Designing a minibinder against a Levilactobacillus DUF2441 protein

An arginine marked one edge of the site, offering a positive charge from a helix that also presented alanine, threonine and leucine. It belonged to our target, a DUF2441 domain-containing protein from Levilactobacillus, and facing it was a 73-residue helical minibinder. Nothing was measured at the bench: every structure and every effect on binding came from a model.

The target sequence: MATFYHLVTRHRLQVGQVLDFSTGQLNRQATFFFSVPANVNLRDILNQPQAVTFPATDRGRHAVREVVLERVRVQSFPTLPSRLSCLYAATTIQRALAWRTLFENEGRHVLQLVKVTATGPVFYGDAANLPTTCAEPIKVKTLAAQDYWRYPAKDRLLSEVLVGGRVTVSEVVKVF

The starting binder: MEESLEELMRRLFEKYQGLESEENKRLFKSFLRFFEKIEEESGLPEEEIKEAVKEIFEKFGSNIAEFFKDFFL

Backbone model:
Amino acid sequence: MATFYHLVTRHRLQVGQVLDFSTGQLNRQATFFFSVPANVNLRDILNQPQAVTFPATDRGRHAVREVVLERVRVQSFPTLPSRLSCLYAATTIQRALAWRTLFENEGRHVLQLVKVTATGPVFYGDAANLPTTCAEPIKVKTLAAQDYWRYPAKDRLLSEVLVGGRVTVSEVVKVF
Amino acid sequence: MEESLEELMRRLFEKYQGLESEENKRLFKSFLRFFEKIEEESGLPEEEIKEAVKEIFEKFGSNIAEFFKDFFL
């Protein structure tokens, strides 16, 4: 059982609250990027083109990146948590606070910093290895996605922790 | 003496972006202020901030402005 620190931006969480991704429930970022109802399941998102729309916007370009990442994961790294069905976290309070500065710089207000406990799959993603959202061939993005899943990075600022499965809030560390 | 965060960013900005134009000078100051704010608010060691800055410049090179687009969602 491991502990991580998550930034809450939409709805306050309570100690003891469970966020359960074990059945492929999409996180809020996935429902935003793909403009799909909350009941769309992870396993179906790549197979339902009319449920997934990619507008010609920054959001649409990020959605393309996330589709490529999920396609590679399903094909080659299926035991790792999906970026579309996980909680994003940091390893320390200090790194979570650094991520808060990033969020606030983009106008995303952070409501809480919470401590969570995790019993499911965990992946230490290196944000430096993410495919870019720039206009590049899908093949280039696919190669970058393969590197992202192949080369985890644990102990650095750019590390993003993907916490899958059942995630429990163990503490509300700070309210903003 | 160890290179400060500002000295490191100036060196990397000169190497990858250039600092002759007023636009690039303003971009440099904006990036420096952003990472100084990260250090102040997080309490992370300067060395960790400097390592992140190096990695970002290595990935984005002369396209540093695109960094914020790739990390903010």

At the outset, binder helix 2 and the following loop lay along the target helix from Q94 to N105. On binder helix 3, E48 paired with that arginine, target R95, while A52 rested against target L157 and L158. Binder helix 4 and the tail reached target H62, R65, T133 and their neighbours. Each step edited the best design so far and was compared with it.

Step 1. I38V/F68Y was predicted to strengthen binding. On binder helix 2, the smaller valine still sat against target A98 and T101. On helix 4, F68 had only grazed target N105 and E106, whereas tyrosine settled against E106. A more polar ring may have suited that charged neighbour, though neither edit was tested alone. Both were kept.

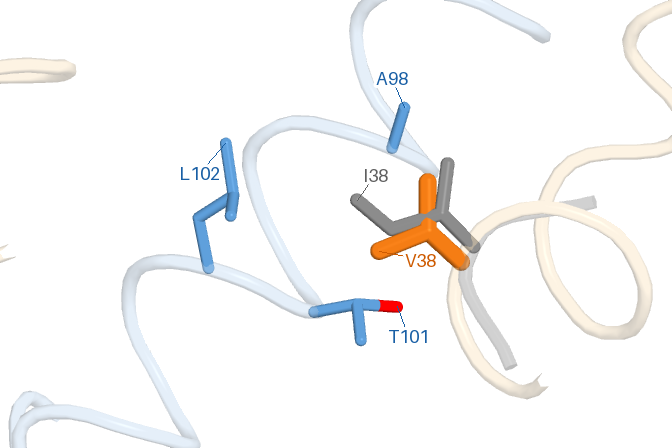
I38V beside target A98, T101 and L102, with the old side chain gray, the new one orange and target residues blue. Only one of the repeated predictions is pictured each time, with dashes for its possible hydrogen bonds; the text goes by what most predictions agree on, which may be fewer bonds.

Step 2. With N63Y/K69Q, the modelled interaction got much weaker. Binder K69, on helix 4, had made a salt bridge to target D58 and a backbone hydrogen bond to H62; glutamine held neither. Loop position 63 had no lasting contact before or after. The binder shifted, and its K59 and Y68 lost contacts too. Which edit caused the shift was unclear, and both were dropped.

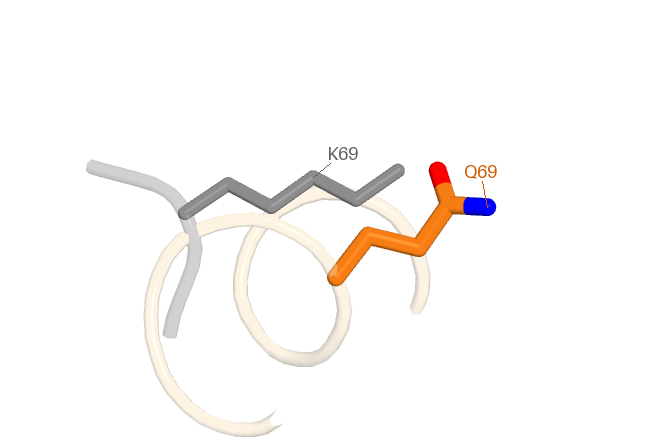
K69Q, with the old binder laid onto the new pose and no target residue near enough to draw.

Step 3. L44M/L73F was predicted to destabilize the complex severely. Binder loop residue L44 had nestled among target Q94, R95 and L157, while the terminal L73 made only glancing contacts. The variant could not be placed reliably and was discarded; the earlier packing made position 44 the likelier cause.

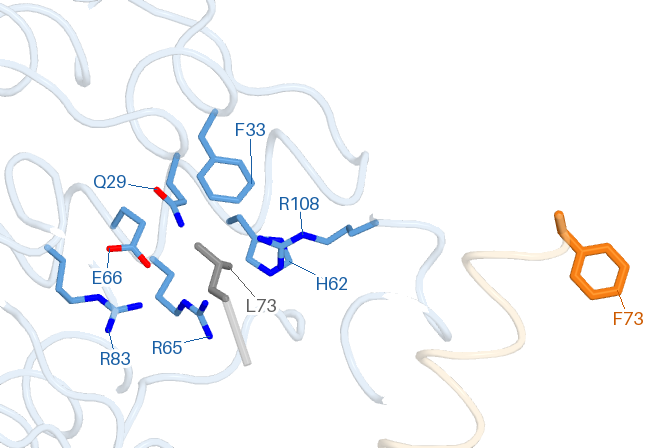
L73F overlaid on the earlier pose, near target F33, H62, R65 and R108.

Step 4. V38P/I56Y was predicted to be very harmful, and was set aside. Binder V38 had touched target A98 and T101, and I56, on helix 3, had brushed target L158. No dependable pose emerged. Proline, lacking a backbone amide hydrogen, may have disrupted helix 2, or tyrosine may have been too bulky.

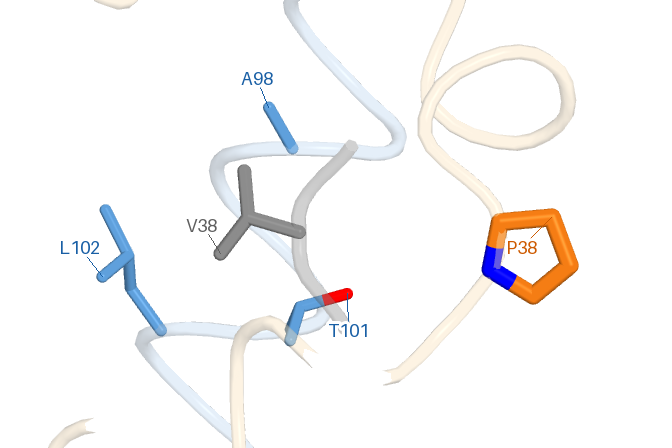
V38P overlaid on the earlier pose, beside target A98, T101 and L102.

Step 5. F34L/E55Q was predicted to strengthen binding greatly. On binder helix 3, E55 had formed a salt bridge with target R156 but sat close to the negative D126. Glutamine gave up the bridge, hydrogen-bonded to D126 and lay against target A128 and L158, plausibly turning a repulsion into an attraction. On helix 2, the smaller L34 retained target L102 and N105, and binder F35 and V38 now reached L102 as well. Either edit could have driven the gain, which came despite binder K69 losing its bridge to target D58. Both were carried forward.

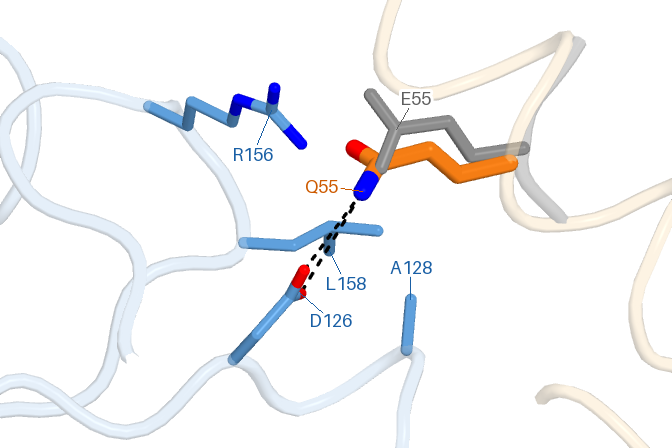
E55Q among target D126, A128, R156 and L158.

Step 6. F28Y/L73F left the modelled interaction about the same, and was not adopted. Binder position 28, on helix 2, stayed clear of the target. F73 kept the backbone hydrogen bond to target R108 but lost leucine's packing against F33 and H62. This tolerance cast further suspicion on L44M in step 3.

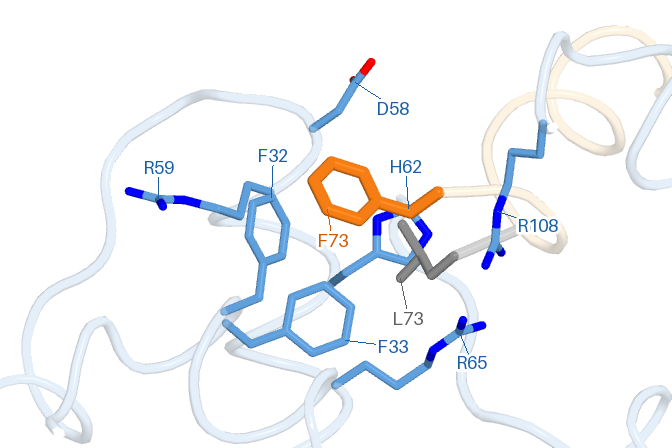
L73F with target F33, H62, R108 and their neighbours.

Step 7. L44N/I49Y was predicted to weaken binding sharply. Binder L44 had contacted target Q94, R95 and L157, and I49, on helix 3, had just reached L157. The variant had no trustworthy placement and was dropped. Asparagine may have removed useful nonpolar surface, or tyrosine may have crowded the junction between the binder's helices.

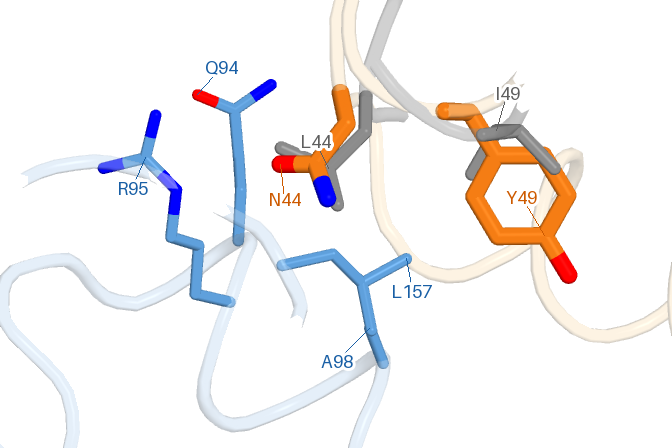
L44N/I49Y overlaid on the earlier pose, near target Q94, R95, A98 and L157.

Step 8. After E41G/E48M, the modelled interaction became far weaker. Glycine removed binder E41's hydrogen bond to target T101 and may have loosened helix 2. Methionine lay against target R95, R156 and L157, but could not reproduce E48's salt bridge to R95 or its hydrogen bond to the L157 backbone. The new packing apparently failed to compensate, and both glutamates stayed.

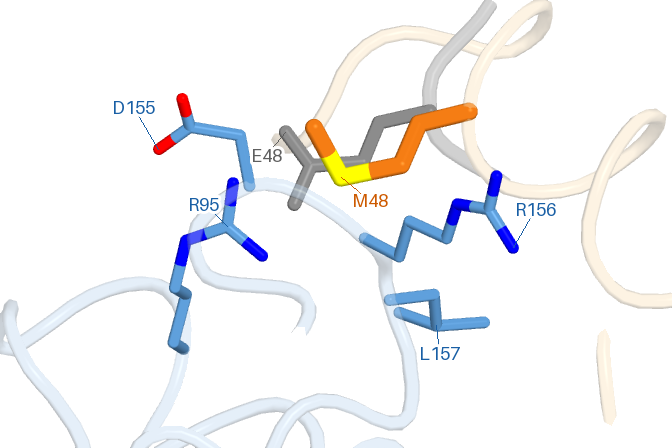
E48M beside target R95, D155, R156 and L157.

Step 9. G43N/Y68R was predicted to be harmless, with no real gain. On binder helix 4, arginine kept the contact with target E106 and added a salt bridge. In the loop, asparagine lost glycine's backbone hydrogen bond to target Q94. The effects may have cancelled, or both may have been small. Neither edit was retained.

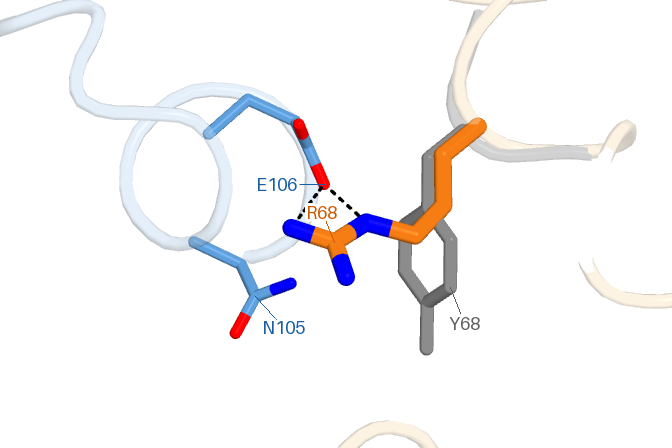
Y68R next to target N105 and E106.

Step 10. K37R/K69E made little difference to predicted binding, and was left behind. Arginine on binder helix 2 leaned on target T101 as lysine had. Binder position 69 bonded to target H62 through its backbone, which may explain why reversing the charge was tolerated. Binder F72 lost its packing against target L102, F103 and E106 without an evident net cost.

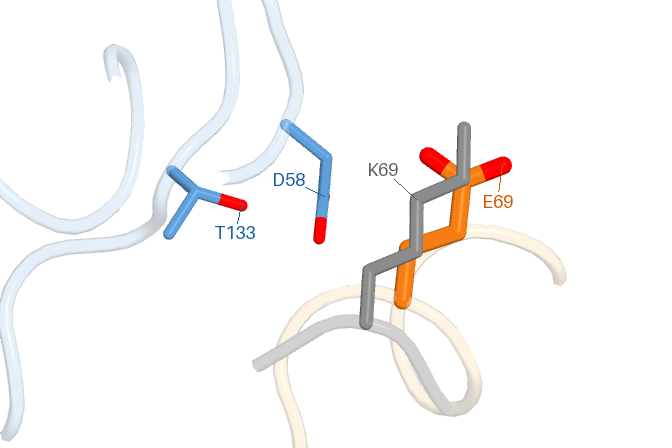
K69E with target D58 and T133.

Step 11. S42W/I56Y was predicted to destabilize the complex greatly. The small S42 on binder helix 2 had fitted against target L97 and A98, and binder I56 against target L158. With no credible pose to inspect, crowding by the large rings was only an inference. I56Y had now appeared in two discarded variants, but never alone.

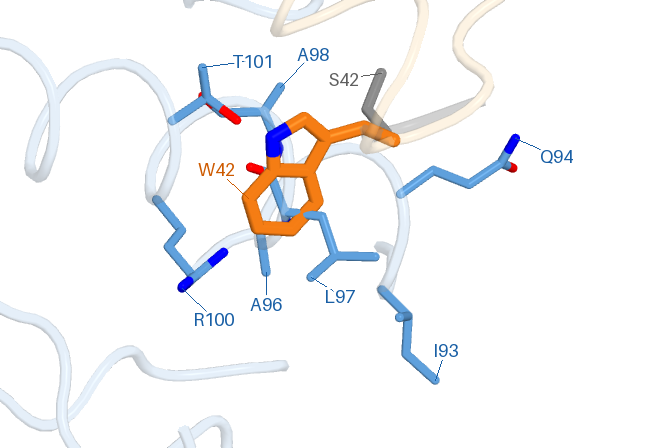
S42W overlaid on the earlier pose, near target Q94, L97, A98 and T101.

Step 12. With E2S/L73F, the modelled interaction was essentially unchanged. Position 2, at the binder's start, made no persistent contact either way. F73 touched target F33 but gave up H62 and the hydrogen bond to R108, suggesting that these tail contacts mattered little. The best design so far stood.

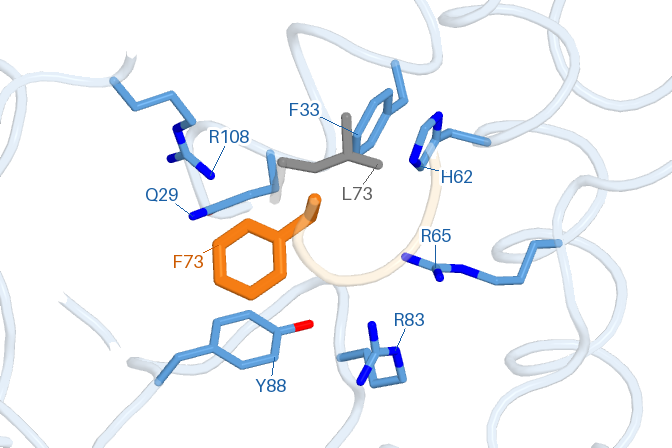
L73F near target Q29, F33, H62, Y88 and R108.

Step 13. K37R/D70N was predicted to be roughly neutral, and was not kept. Binder R37 again rested on target T101. On helix 4, N70 preserved aspartate's backbone bond to target R65, its packing against T132 and its bond to the T133 backbone, losing the bond to the T133 side chain. The negative charge therefore seemed dispensable.

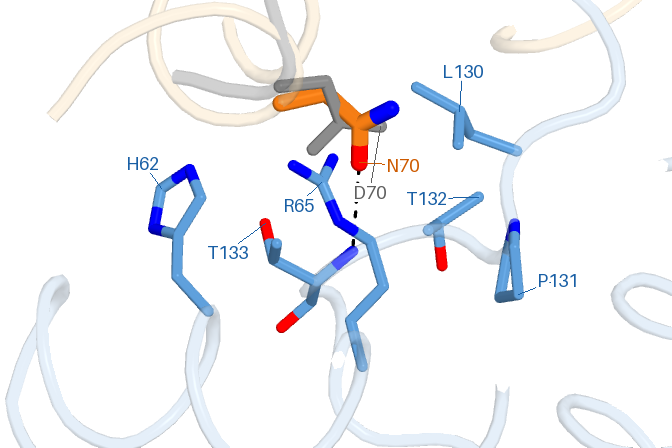
D70N among target H62, R65, T132 and T133.

Step 14. E41K/E48R was predicted to weaken binding drastically. The binder's glutamates had bonded to target T101, R95 and the L157 backbone; their replacements yielded no reliable pose and were rejected. An arginine facing target R95 would probably be repelled, although the simultaneous loss of E41 could also have mattered.

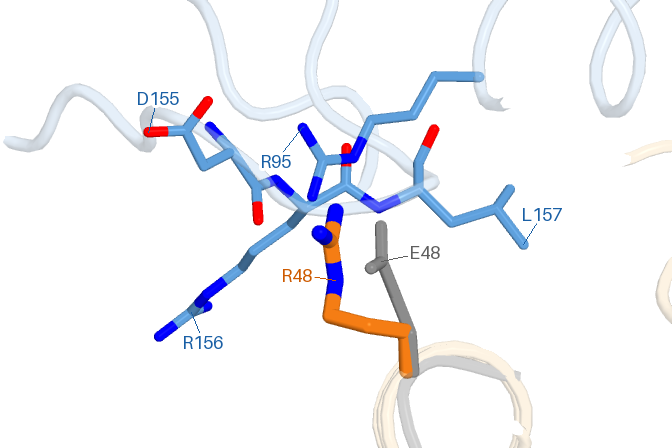
E48R overlaid on the earlier pose, beside target R95, D155, R156 and L157.

Step 15. M9I/E66Q was predicted to stabilize the complex. On binder helix 4, glutamine kept glutamate's contact with target C134 and added a hydrogen bond to T133. Binder D70 also packed against T133, while L73 lost its bond to target R108. An amide, able to both donate and accept hydrogen bonds, may have suited this loop. Position 9 on helix 1 had no regular target contact, but could have acted through the binder's fold. Both edits were kept.

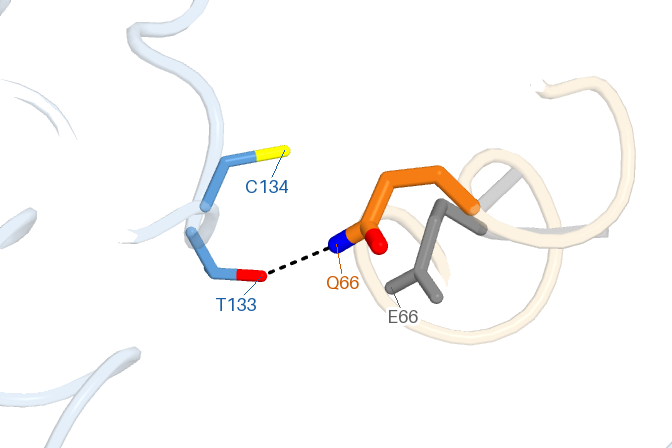
E66Q beside target T133 and C134.

Step 16. A52Q/K59R made the modelled interaction weaker, so neither helix 3 edit survived. Binder Q52 stayed against target L157 and L158 and added a bond to the L158 backbone. R59 kept lysine's bonds to the target backbone at A128 and L130 but lost its packing on A128. Elsewhere, binder E51 lost a salt bridge to target R156, and F35 left target L102. The larger side chains perhaps disturbed the surrounding fit.

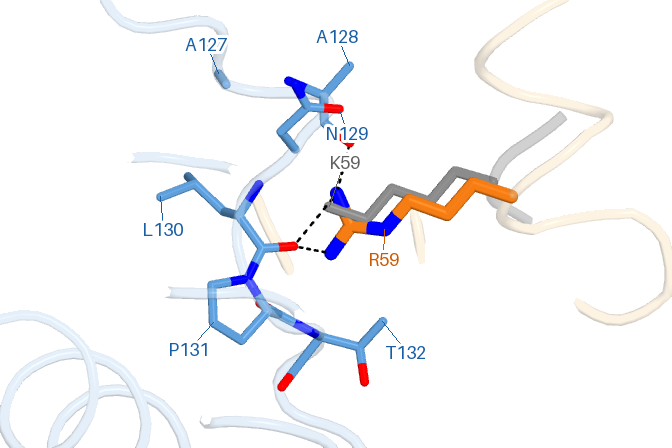
K59R along the target stretch from A127 to T132.

Step 17. E51R/D70K was predicted to be harmful. On binder helix 3, arginine forfeited E51's salt bridge to target R156 and merely skimmed D155. Binder K70 kept the backbone bond to target R65 and found the L130 backbone, but abandoned T132 and T133. Either the lost charge pairing or a poorer fit to the threonines could have been responsible. Both edits were dropped.

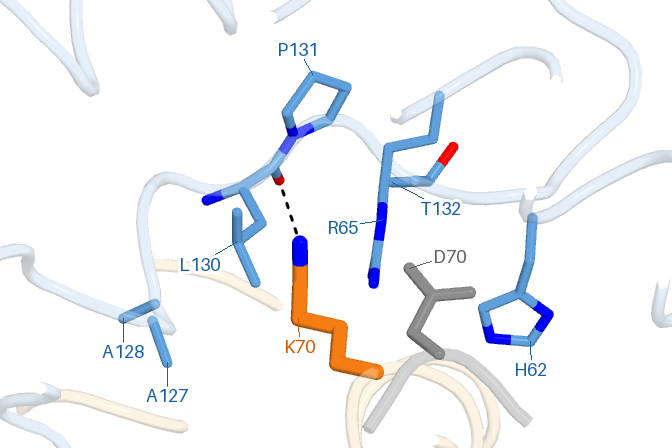
D70K near target H62, R65, L130 and T132.

Step 18. S30R/L73F was predicted neither to strengthen nor to weaken binding appreciably. On binder helix 2, arginine formed a salt bridge with target E106 where serine had made no stable contact. F73 traded target F33, D58, R59 and H62 for F32. As in step 9, a pair that added a bridge to E106 brought no net benefit and was not adopted.

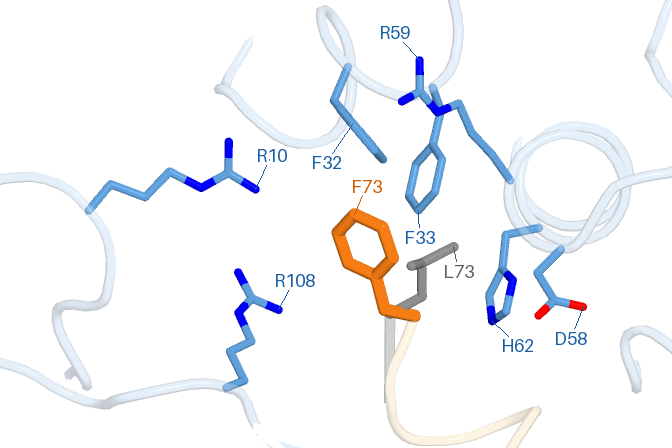
L73F with target F32, F33, D58, R59 and H62.

The best design overall was the one from step 15. It carried M9I/F34L/I38V/E55Q/E66Q/F68Y, had a confidently modelled interface, and was predicted to bind far more strongly than the starting binder.

Its sequence: MEESLEELIRRLFEKYQGLESEENKRLFKSFLRLFEKVEEESGLPEEEIKEAVKQIFEKFGSNIAQFYKDFFL

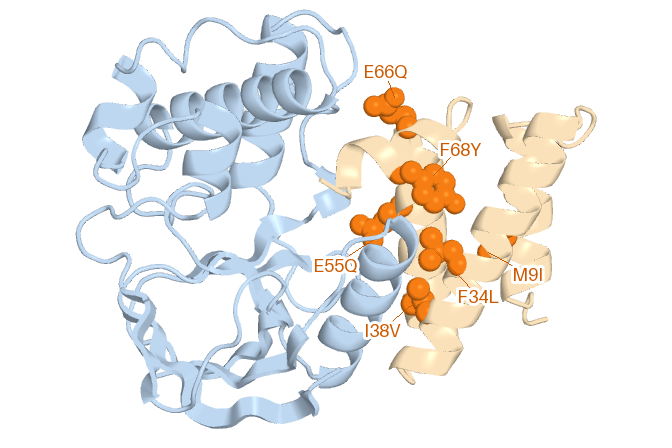
The whole final complex, with the target pale blue, the binder pale orange and side chains that differ from the start as orange spheres.

So what did this target want? Because edits came in pairs, the preferences of single positions remained inferences. Along the target helix from Q94 to N105, the predictions favored modestly sized binder side chains: L34, V38, S42 and L44, supported by F35 against target L102. They favored keeping binder glutamates at 41, 48 and 51, facing target T101, R95 and R156 respectively, but neutral glutamines at 55 and 66, hydrogen-bonding to target D126 and T133. Binder A52 and I56 covered target L158, K59 bonded to the target backbone, Y68 met target E106, and either aspartate or asparagine at 70 fitted the target's paired threonines. The binder's tail accepted leucine or phenylalanine at 73 in most pairings.

The predictions disfavored variants that put proline or glycine into helix 2, replaced L44, enlarged the side chains at 42, 49, 52, 56 or 59, or combined tyrosine at 63 with glutamine at 69. They also went against removing the glutamates at 41 and 48, placing lysine at 70, and bringing positive charge opposite target R95 or R156.